# Side-chain substitutions in a minibinder against a plasmid stabilization system protein

The target, a plasmid stabilization system protein or one domain of it: MKVFLSELAETKLLKLCEYLSENWNLKTRDKFITKLTEKIKQISIEPNSCQKSSEFDNLYKCVVTKQTSFFYRIKEEKKEIEIITIFDTRQHPEKLKKDID

The starting design, a 94-residue minibinder: NEEEEMRGLSEEEKEEFRLFKTLHKIDILRTLFDAYPLVRSEAKPGRLAEIRRLLKYHIRRIKQMRTLKEQFEVLRDFKRDFGELYEEVIRDNQ

A model of the two together, with the target as the first chain:
Amino acid sequence: MKVFLSELAETKLLKLCEYLSENWNLKTRDKFITKLTEKIKQISIEPNSCQKSSEFDNLYKCVVTKQTSFFYRIKEEKKEIEIITIFDTRQHPEKLKKDID
Amino acid sequence: NEEEEMRGLSEEEKEEFRLFKTLHKIDILRTLFDAYPLVRSEAKPGRLAEIRRLLKYHIRRIKQMRTLKEQFEVLRDFKRDFGELYEEVIRDNQ
């Protein structure tokens, strides 16, 4: 299935990469990008391979690193997977709710 | 446009092509953020605003890319721009 980032997820990715680069956490940034790429390839082949969210209906959670996950929806009619947001697990859950709606 | 670049592909090939573009966009982001901290780390304070403006310019282009051709153009352009800026930054330190 094709996988794409929503505008919000793309913005979150850019902000995370900029933050890690400015704080000289380059190894963490590279590890995150490598694992993100691996997970995107995984869900493109096995869309249901990540955990279904217990907090939000019709949403999947994919753990990328201990600190960061992304959330996605499967649009079966279009054979698409949309990554809705990238979320730092240390943030308050209410912020995630705003990303999802 | 995106329709033109997929002309003649099977449905399976179109899915693979769209996935490749997504992964290639992520790789472009990695390449940009490899270059940016390197240039910034060598820069004197008077260059920091210019470097940040260049970063913001290329981030905007990355968010607007749709076709694979556009992705290669953005990649080429920021490599050139950051390469030229890096040379100026190094020259400042001599």

The site is mostly helical. One stretch of the target, from E10 to E22, mixes acidic side chains with the nonpolar L13, L14 and C17. Another runs from L26 to S44 and includes R29, I33 and I40, while a strand contributes K2 through L5. The binder lays its second helix across this surface, and its third helix reaches target T11, L14, E18 and E22.

All structures and outcomes here come from a model's predictions of the interface, not from measurements. Each variant is compared with the parent sequence, meaning the best design up to that point. Substitutions are always in the binder, and target residues are labelled as such.

## The surface around target S21 and L14

The first variant, P37D in the second helix, gives a large predicted gain. The proline rests against target S21 and W24. The aspartate instead forms a hydrogen bond to target S21, touches target L26 and makes a salt bridge with target R29. Elsewhere, binder F33 loses touch with target L14, binder S41 leaves target W24, and binder R40 gives up its hydrogen bond to the backbone of target E22.

Two explanations are plausible. A carboxylate suits a spot beside a hydroxyl and an arginine, and removing proline restores a backbone amide hydrogen that the helix can use. This variant alone cannot separate them. P37D is carried forward in the parent sequence.

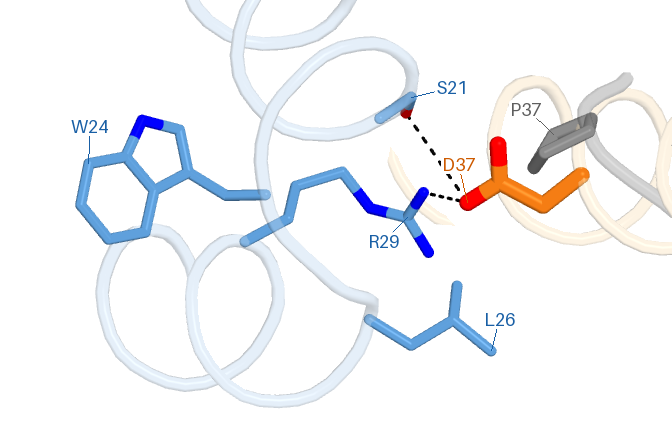
Close-up of P37D, with the old side chain in gray, the new one in orange and target S21, W24, L26 and R29 in blue. These views use one predicted model apiece and draw its polar contacts as dashes; the text goes by what most predictions agree on, which may be fewer bonds.

With K63N, in the third helix, the design is far less likely to bind, by the model. Both lysine and asparagine hydrogen-bond to target T11 and lie against target L14, so the contacts do not explain the loss. Asparagine is shorter and generally less favorable in a helix, and either property might matter. The parent sequence keeps K63.

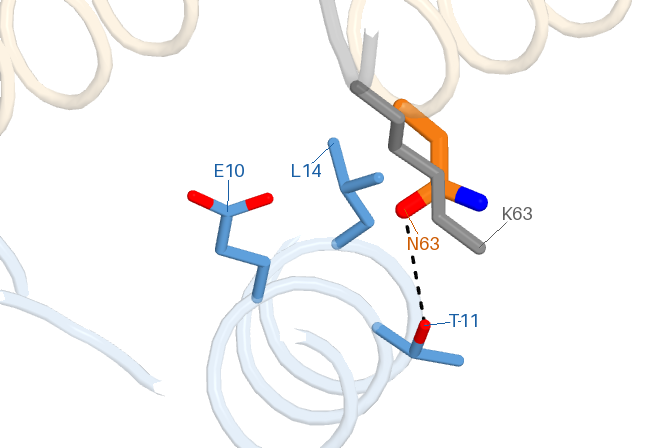
K63N beside target E10, T11 and L14.

One turn earlier in that helix, I59F brings a large predicted loss. The phenylalanine touches target L14 as the isoleucine does, but the surrounding contacts change: binder L29 and K63 both come away from that leucine, while binder F33 regains it. The bulky ring may disturb a cluster in which several side chains share one small nonpolar surface. I59 stays.

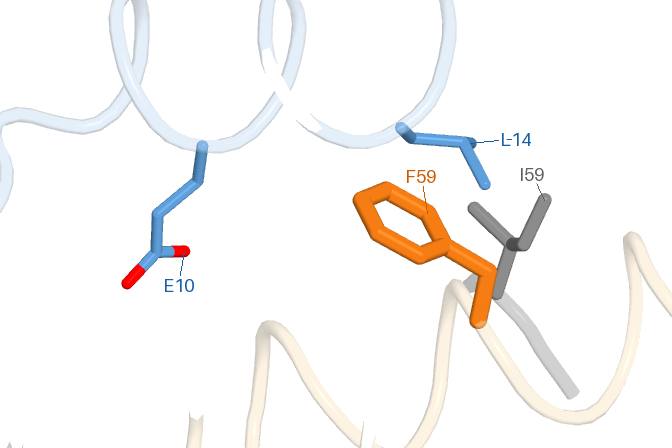
I59F with target E10 and L14.

Back on the second helix, R40K leaves the prediction about the same. Lysine preserves the positive charge and the hydrogen bond to the backbone of target S21, but lacks the arginine's contact with target E22. That contact appears to contribute little, and the substitution is not adopted.

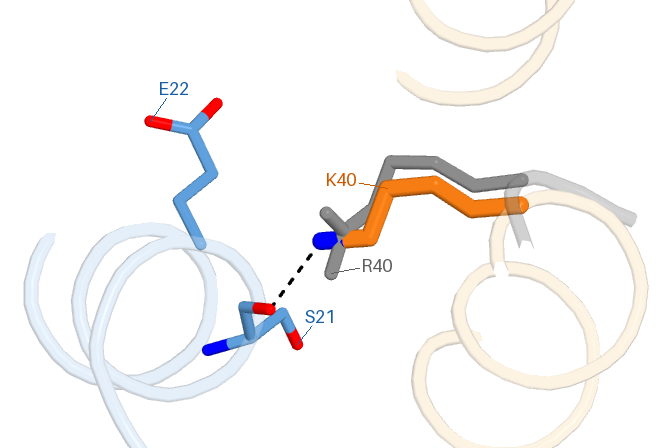
R40K next to target S21 and E22.

## The target strand and the opposite rim

R18Q, earlier in the second helix, makes the design more likely to bind, by the model. The arginine lies against K2 on the target strand, placing like charges close together. Glutamine keeps that contact without the charge and also reaches target F4. In addition, binder E15 now meets target K2, and binder L23 meets target T37.

Relief of repulsion is a reasonable inference, though the added contacts may share the credit. Glutamine is a useful replacement in such places because it is neutral yet still long and polar. The parent sequence becomes P37D/R18Q.

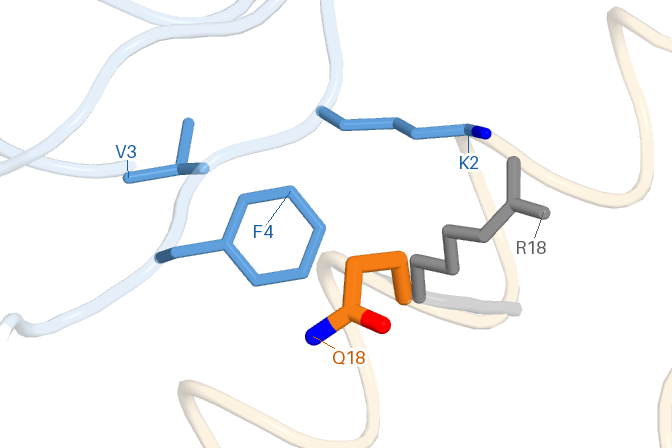
R18Q alongside target K2, V3 and F4.

At the opposite rim, R40S produces neither a predicted gain nor a loss. The arginine hydrogen-bonds to the backbone of target S21, whereas the short serine has no consistent contact with the target. Together with R40K, this suggests that position 40 carries little of the interface, even though its hydrogen bond looks useful in the structure. R40 remains in the parent sequence.

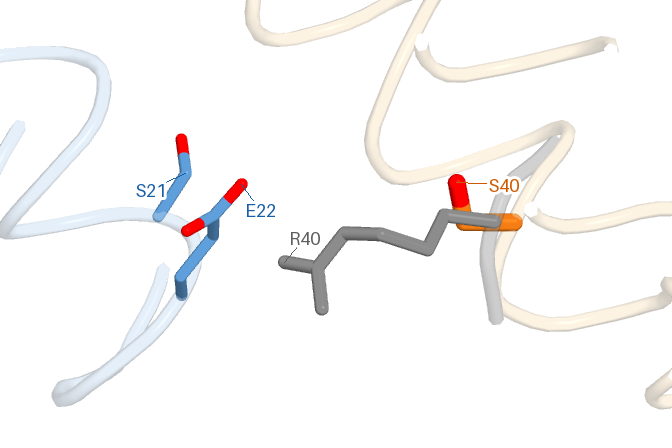
R40S near target S21 and E22.

## The middle of the helical face

The R30K variant is about as likely to bind as the parent sequence, by the model. From the middle of the second helix, either side chain leans on target I33. Arginine and lysine both have a hydrocarbon stem beneath the charged tip, which is probably what this nonpolar neighbor uses. R30 is retained.

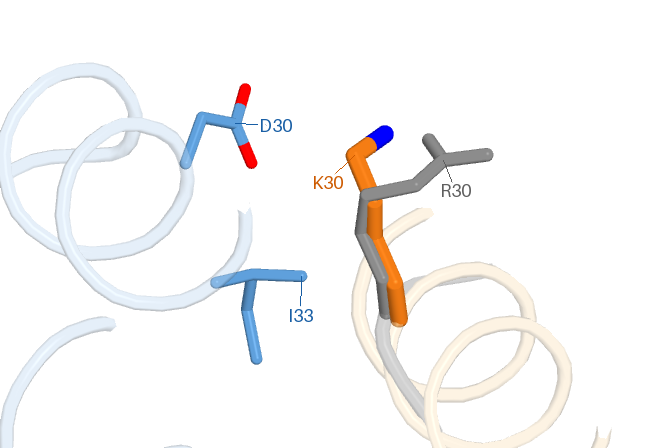
R30K with target D30 and I33.

A turn further along, F33H results in a predicted loss. The phenylalanine sits among target C17, E18 and R29. Histidine still touches target C17 and E18, adding a hydrogen bond to the latter's backbone, but no longer reaches target R29. Among other shifts, binder Y36 loses its hydrogen bond to target E22, and binder R30 comes near the like charge of target R29. The smaller, more polar ring seems to fill this space less well despite its new hydrogen bond, and F33 stays.

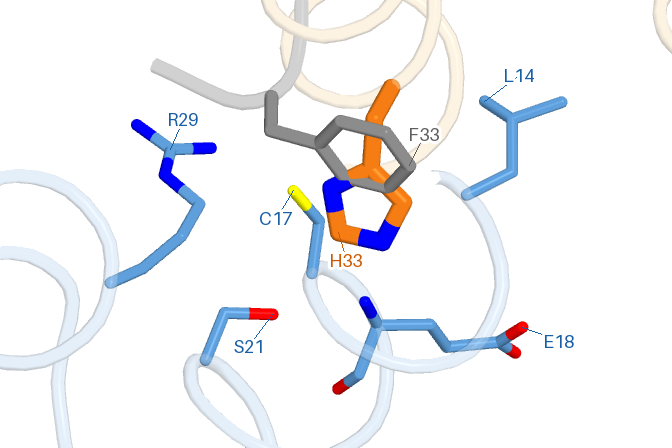
F33H among target L14, C17, E18, S21 and R29.

Reversing a charge on the third helix with K63E has no appreciable predicted effect. Glutamate stays against target L14 but drops the hydrogen bond to target T11. This helps in reading K63N: since both the positive charge and the hydrogen bond can go, loss of charge is an unlikely cause of that earlier result. Lysine and glutamate share a longer stem and a greater preference for helices than asparagine, an explanation that would fit both variants. The parent sequence still carries K63.

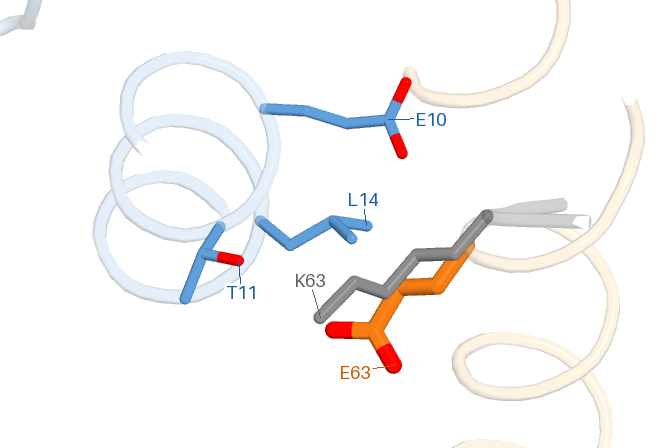
K63E beside target E10, T11 and L14.

By the model, F33V is less likely to bind than the parent sequence. Valine maintains contact with target C17 and E18 but falls short of target R29. Binder R30 shifts from target I33 to the positively charged target R29, and binder Y36 again loses its hydrogen bond to target E22. As with histidine, binder I26 gains a contact with target L13, which evidently does not compensate.

Because valine is nonpolar, hydrophobicity alone appears insufficient here. The two replacements together suggest a need for the size and reach of phenylalanine, which is kept.

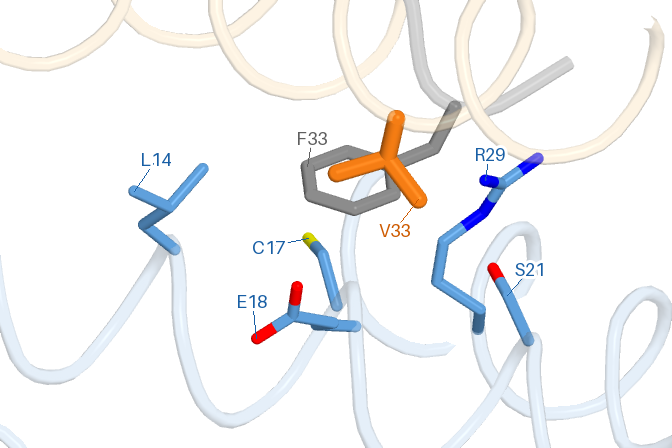
F33V among target L14, C17, E18, S21 and R29.

The next variant, L29I in the middle of the second helix, yields a predicted gain. Leucine and isoleucine both nestle against target L13 and L14, so the contacts offer no direct explanation. Isoleucine branches closer to the backbone, and that shape may fit this nonpolar patch more closely at the same volume. The substitution joins the parent sequence, now P37D/R18Q/L29I.

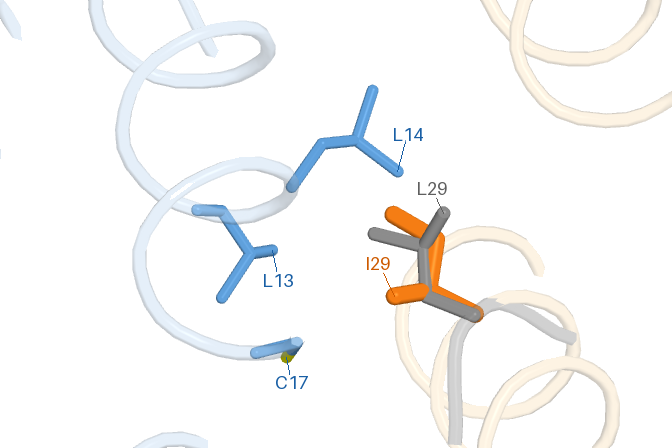
L29I with target L13, L14 and C17.

## The two flanks of the site

For T22L, on the second helix facing the target strand, the prediction is essentially unchanged. Threonine makes a hydrogen bond to the backbone of target V3. The leucine side chain cannot, but it makes nonpolar contact with target V3, L5 and I40. One kind of interaction seems to pay for the loss of the other, and T22 is left in place.

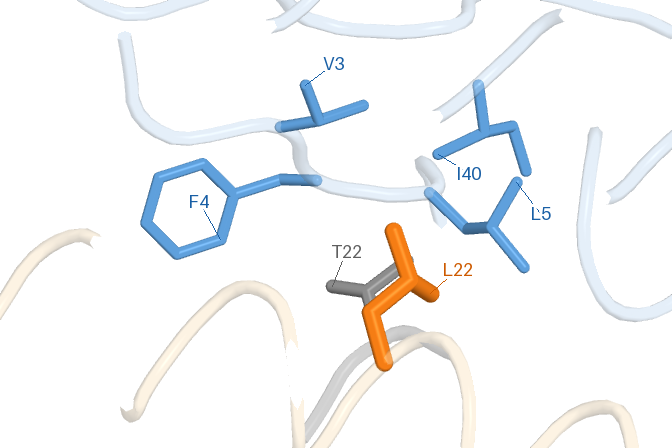
T22L near target V3, F4, L5 and I40.

K14Y, near the beginning of the second helix, is neutral in the model. The lysine only grazes target K2, while the tyrosine settles against it. Meanwhile binder E15 trades target M1 for target K79, and binder L23 parts from target T37. These rearrangements at the edge apparently add up to no benefit, so the parent sequence keeps K14.

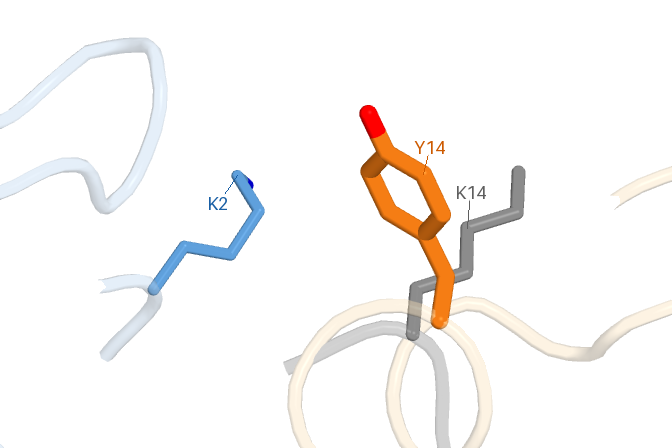
K14Y beside target K2.

With D37Y, the design remains about as likely to bind, by the model. The aspartate's hydrogen bond to target S21 and salt bridge with target R29 give way to a ring that lies against target S21 and E22 and hydrogen-bonds to the latter. Several neighbors adjust: for example, binder R40 gains a salt bridge with target E22 as binder Y36 loses its hydrogen bond to that residue.

The salt bridge from position 37 therefore looks replaceable. The large predicted gain from P37D may owe much to the removal of proline, or tyrosine may simply supply different contacts of similar worth. D37 is retained.

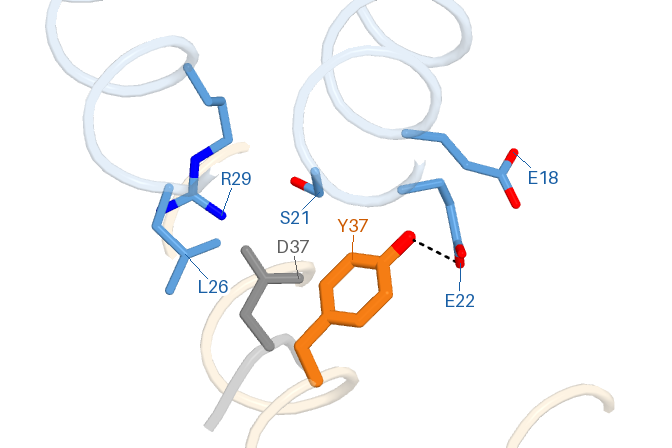
D37Y with target E18, S21, E22, L26 and R29.

Trimming a side chain with K14A gives no clear predicted gain or loss. Alanine, like lysine, has only glancing contact with target K2. A salt bridge appears between binder E11 and target K79, and binder I29 picks up target C17, without changing the outcome. Since lysine, tyrosine and alanine fare alike, position 14 appears peripheral. The parent sequence is unchanged.

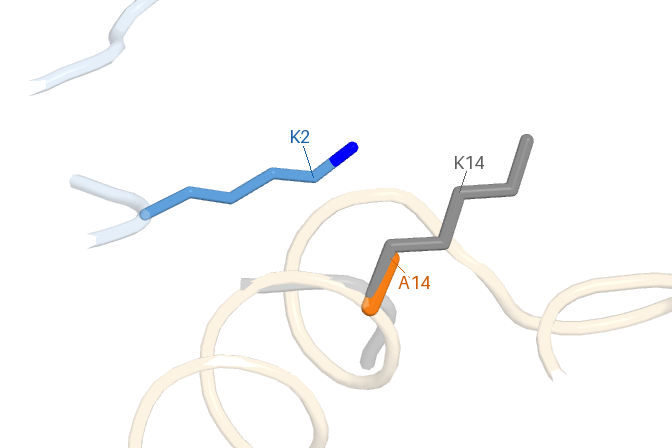
K14A beside target K2.

The model places L23I, also on the second helix, level with the parent sequence. Leucine touches target T37, I40 and K41, and isoleucine keeps all but I40. Binder R40 also slips away from target E22. The exchange that gives a predicted gain at position 29 is merely tolerated here, a reminder that the value of a side chain's shape depends on its surroundings. L23 stays.

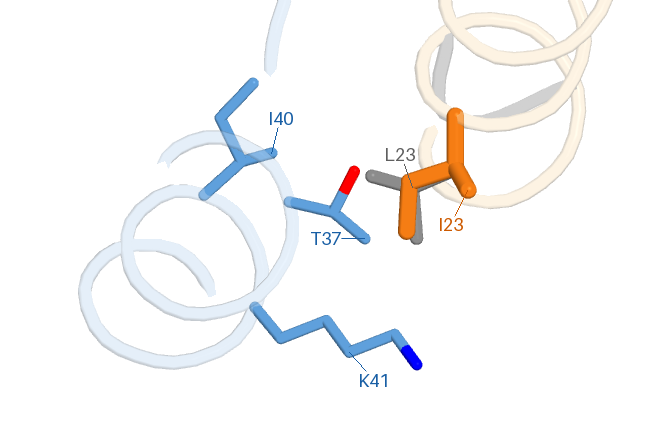
L23I with target T37, I40 and K41.

Early in the same helix, E15S makes little predicted difference. Glutamate lies against target M1 and K2, while serine reaches only target M1. An acid next to a lysine might look valuable, but this pair forms no salt bridge in the modelled parent, which may be why the glutamate is dispensable. The substitution is not carried forward.

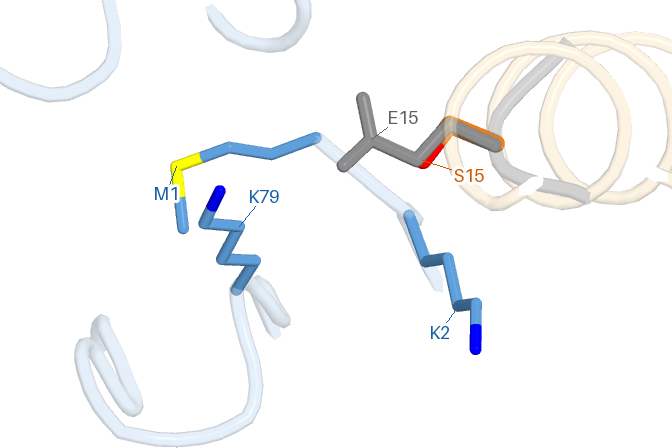
E15S near target M1, K2 and K79.

## The interface as a whole

The best design overall is P37D/R18Q/L29I. By the model, it is far more likely to bind than the starting design, and its interface is predicted with confidence.

Its sequence is: NEEEEMRGLSEEEKEEFQLFKTLHKIDIIRTLFDAYDLVRSEAKPGRLAEIRRLLKYHIRRIKQMRTLKEQFEVLRDFKRDFGELYEEVIRDNQ

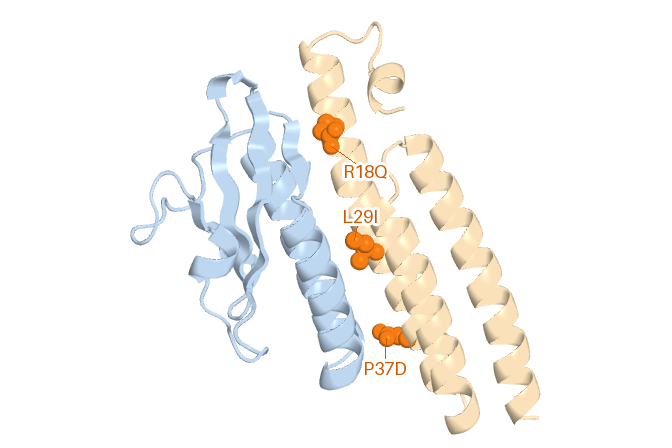
The whole final complex, with the target in pale blue, the binder in pale orange and the side chains that differ from the start as orange spheres.

For this target, the predictions favor a closely fitted nonpolar center over target L13, L14 and C17. Among the residues tried, that means isoleucine at binder positions 29 and 59 and phenylalanine at 33. Size needs matching at each position, since a smaller residue at 33 and an aromatic ring at 59 both bring predicted losses.

Around that center, they favor aspartate or tyrosine at binder position 37, either of which can hydrogen-bond near target S21, and neutral glutamine at 18, opposite target K2. Position 63 accepts a long, helix-friendly side chain of either charge. The residues to avoid are proline at 37, arginine at 18 and asparagine at 63.

Binder positions 14, 15, 22, 23, 30 and 40 tolerate the substitutions tried, though those at 23 and 30 are conservative. The predictions give little reward for rearranging contacts at these positions, and favor a good fit in the center, residues compatible with a helix, and no positive charge pressed against target K2.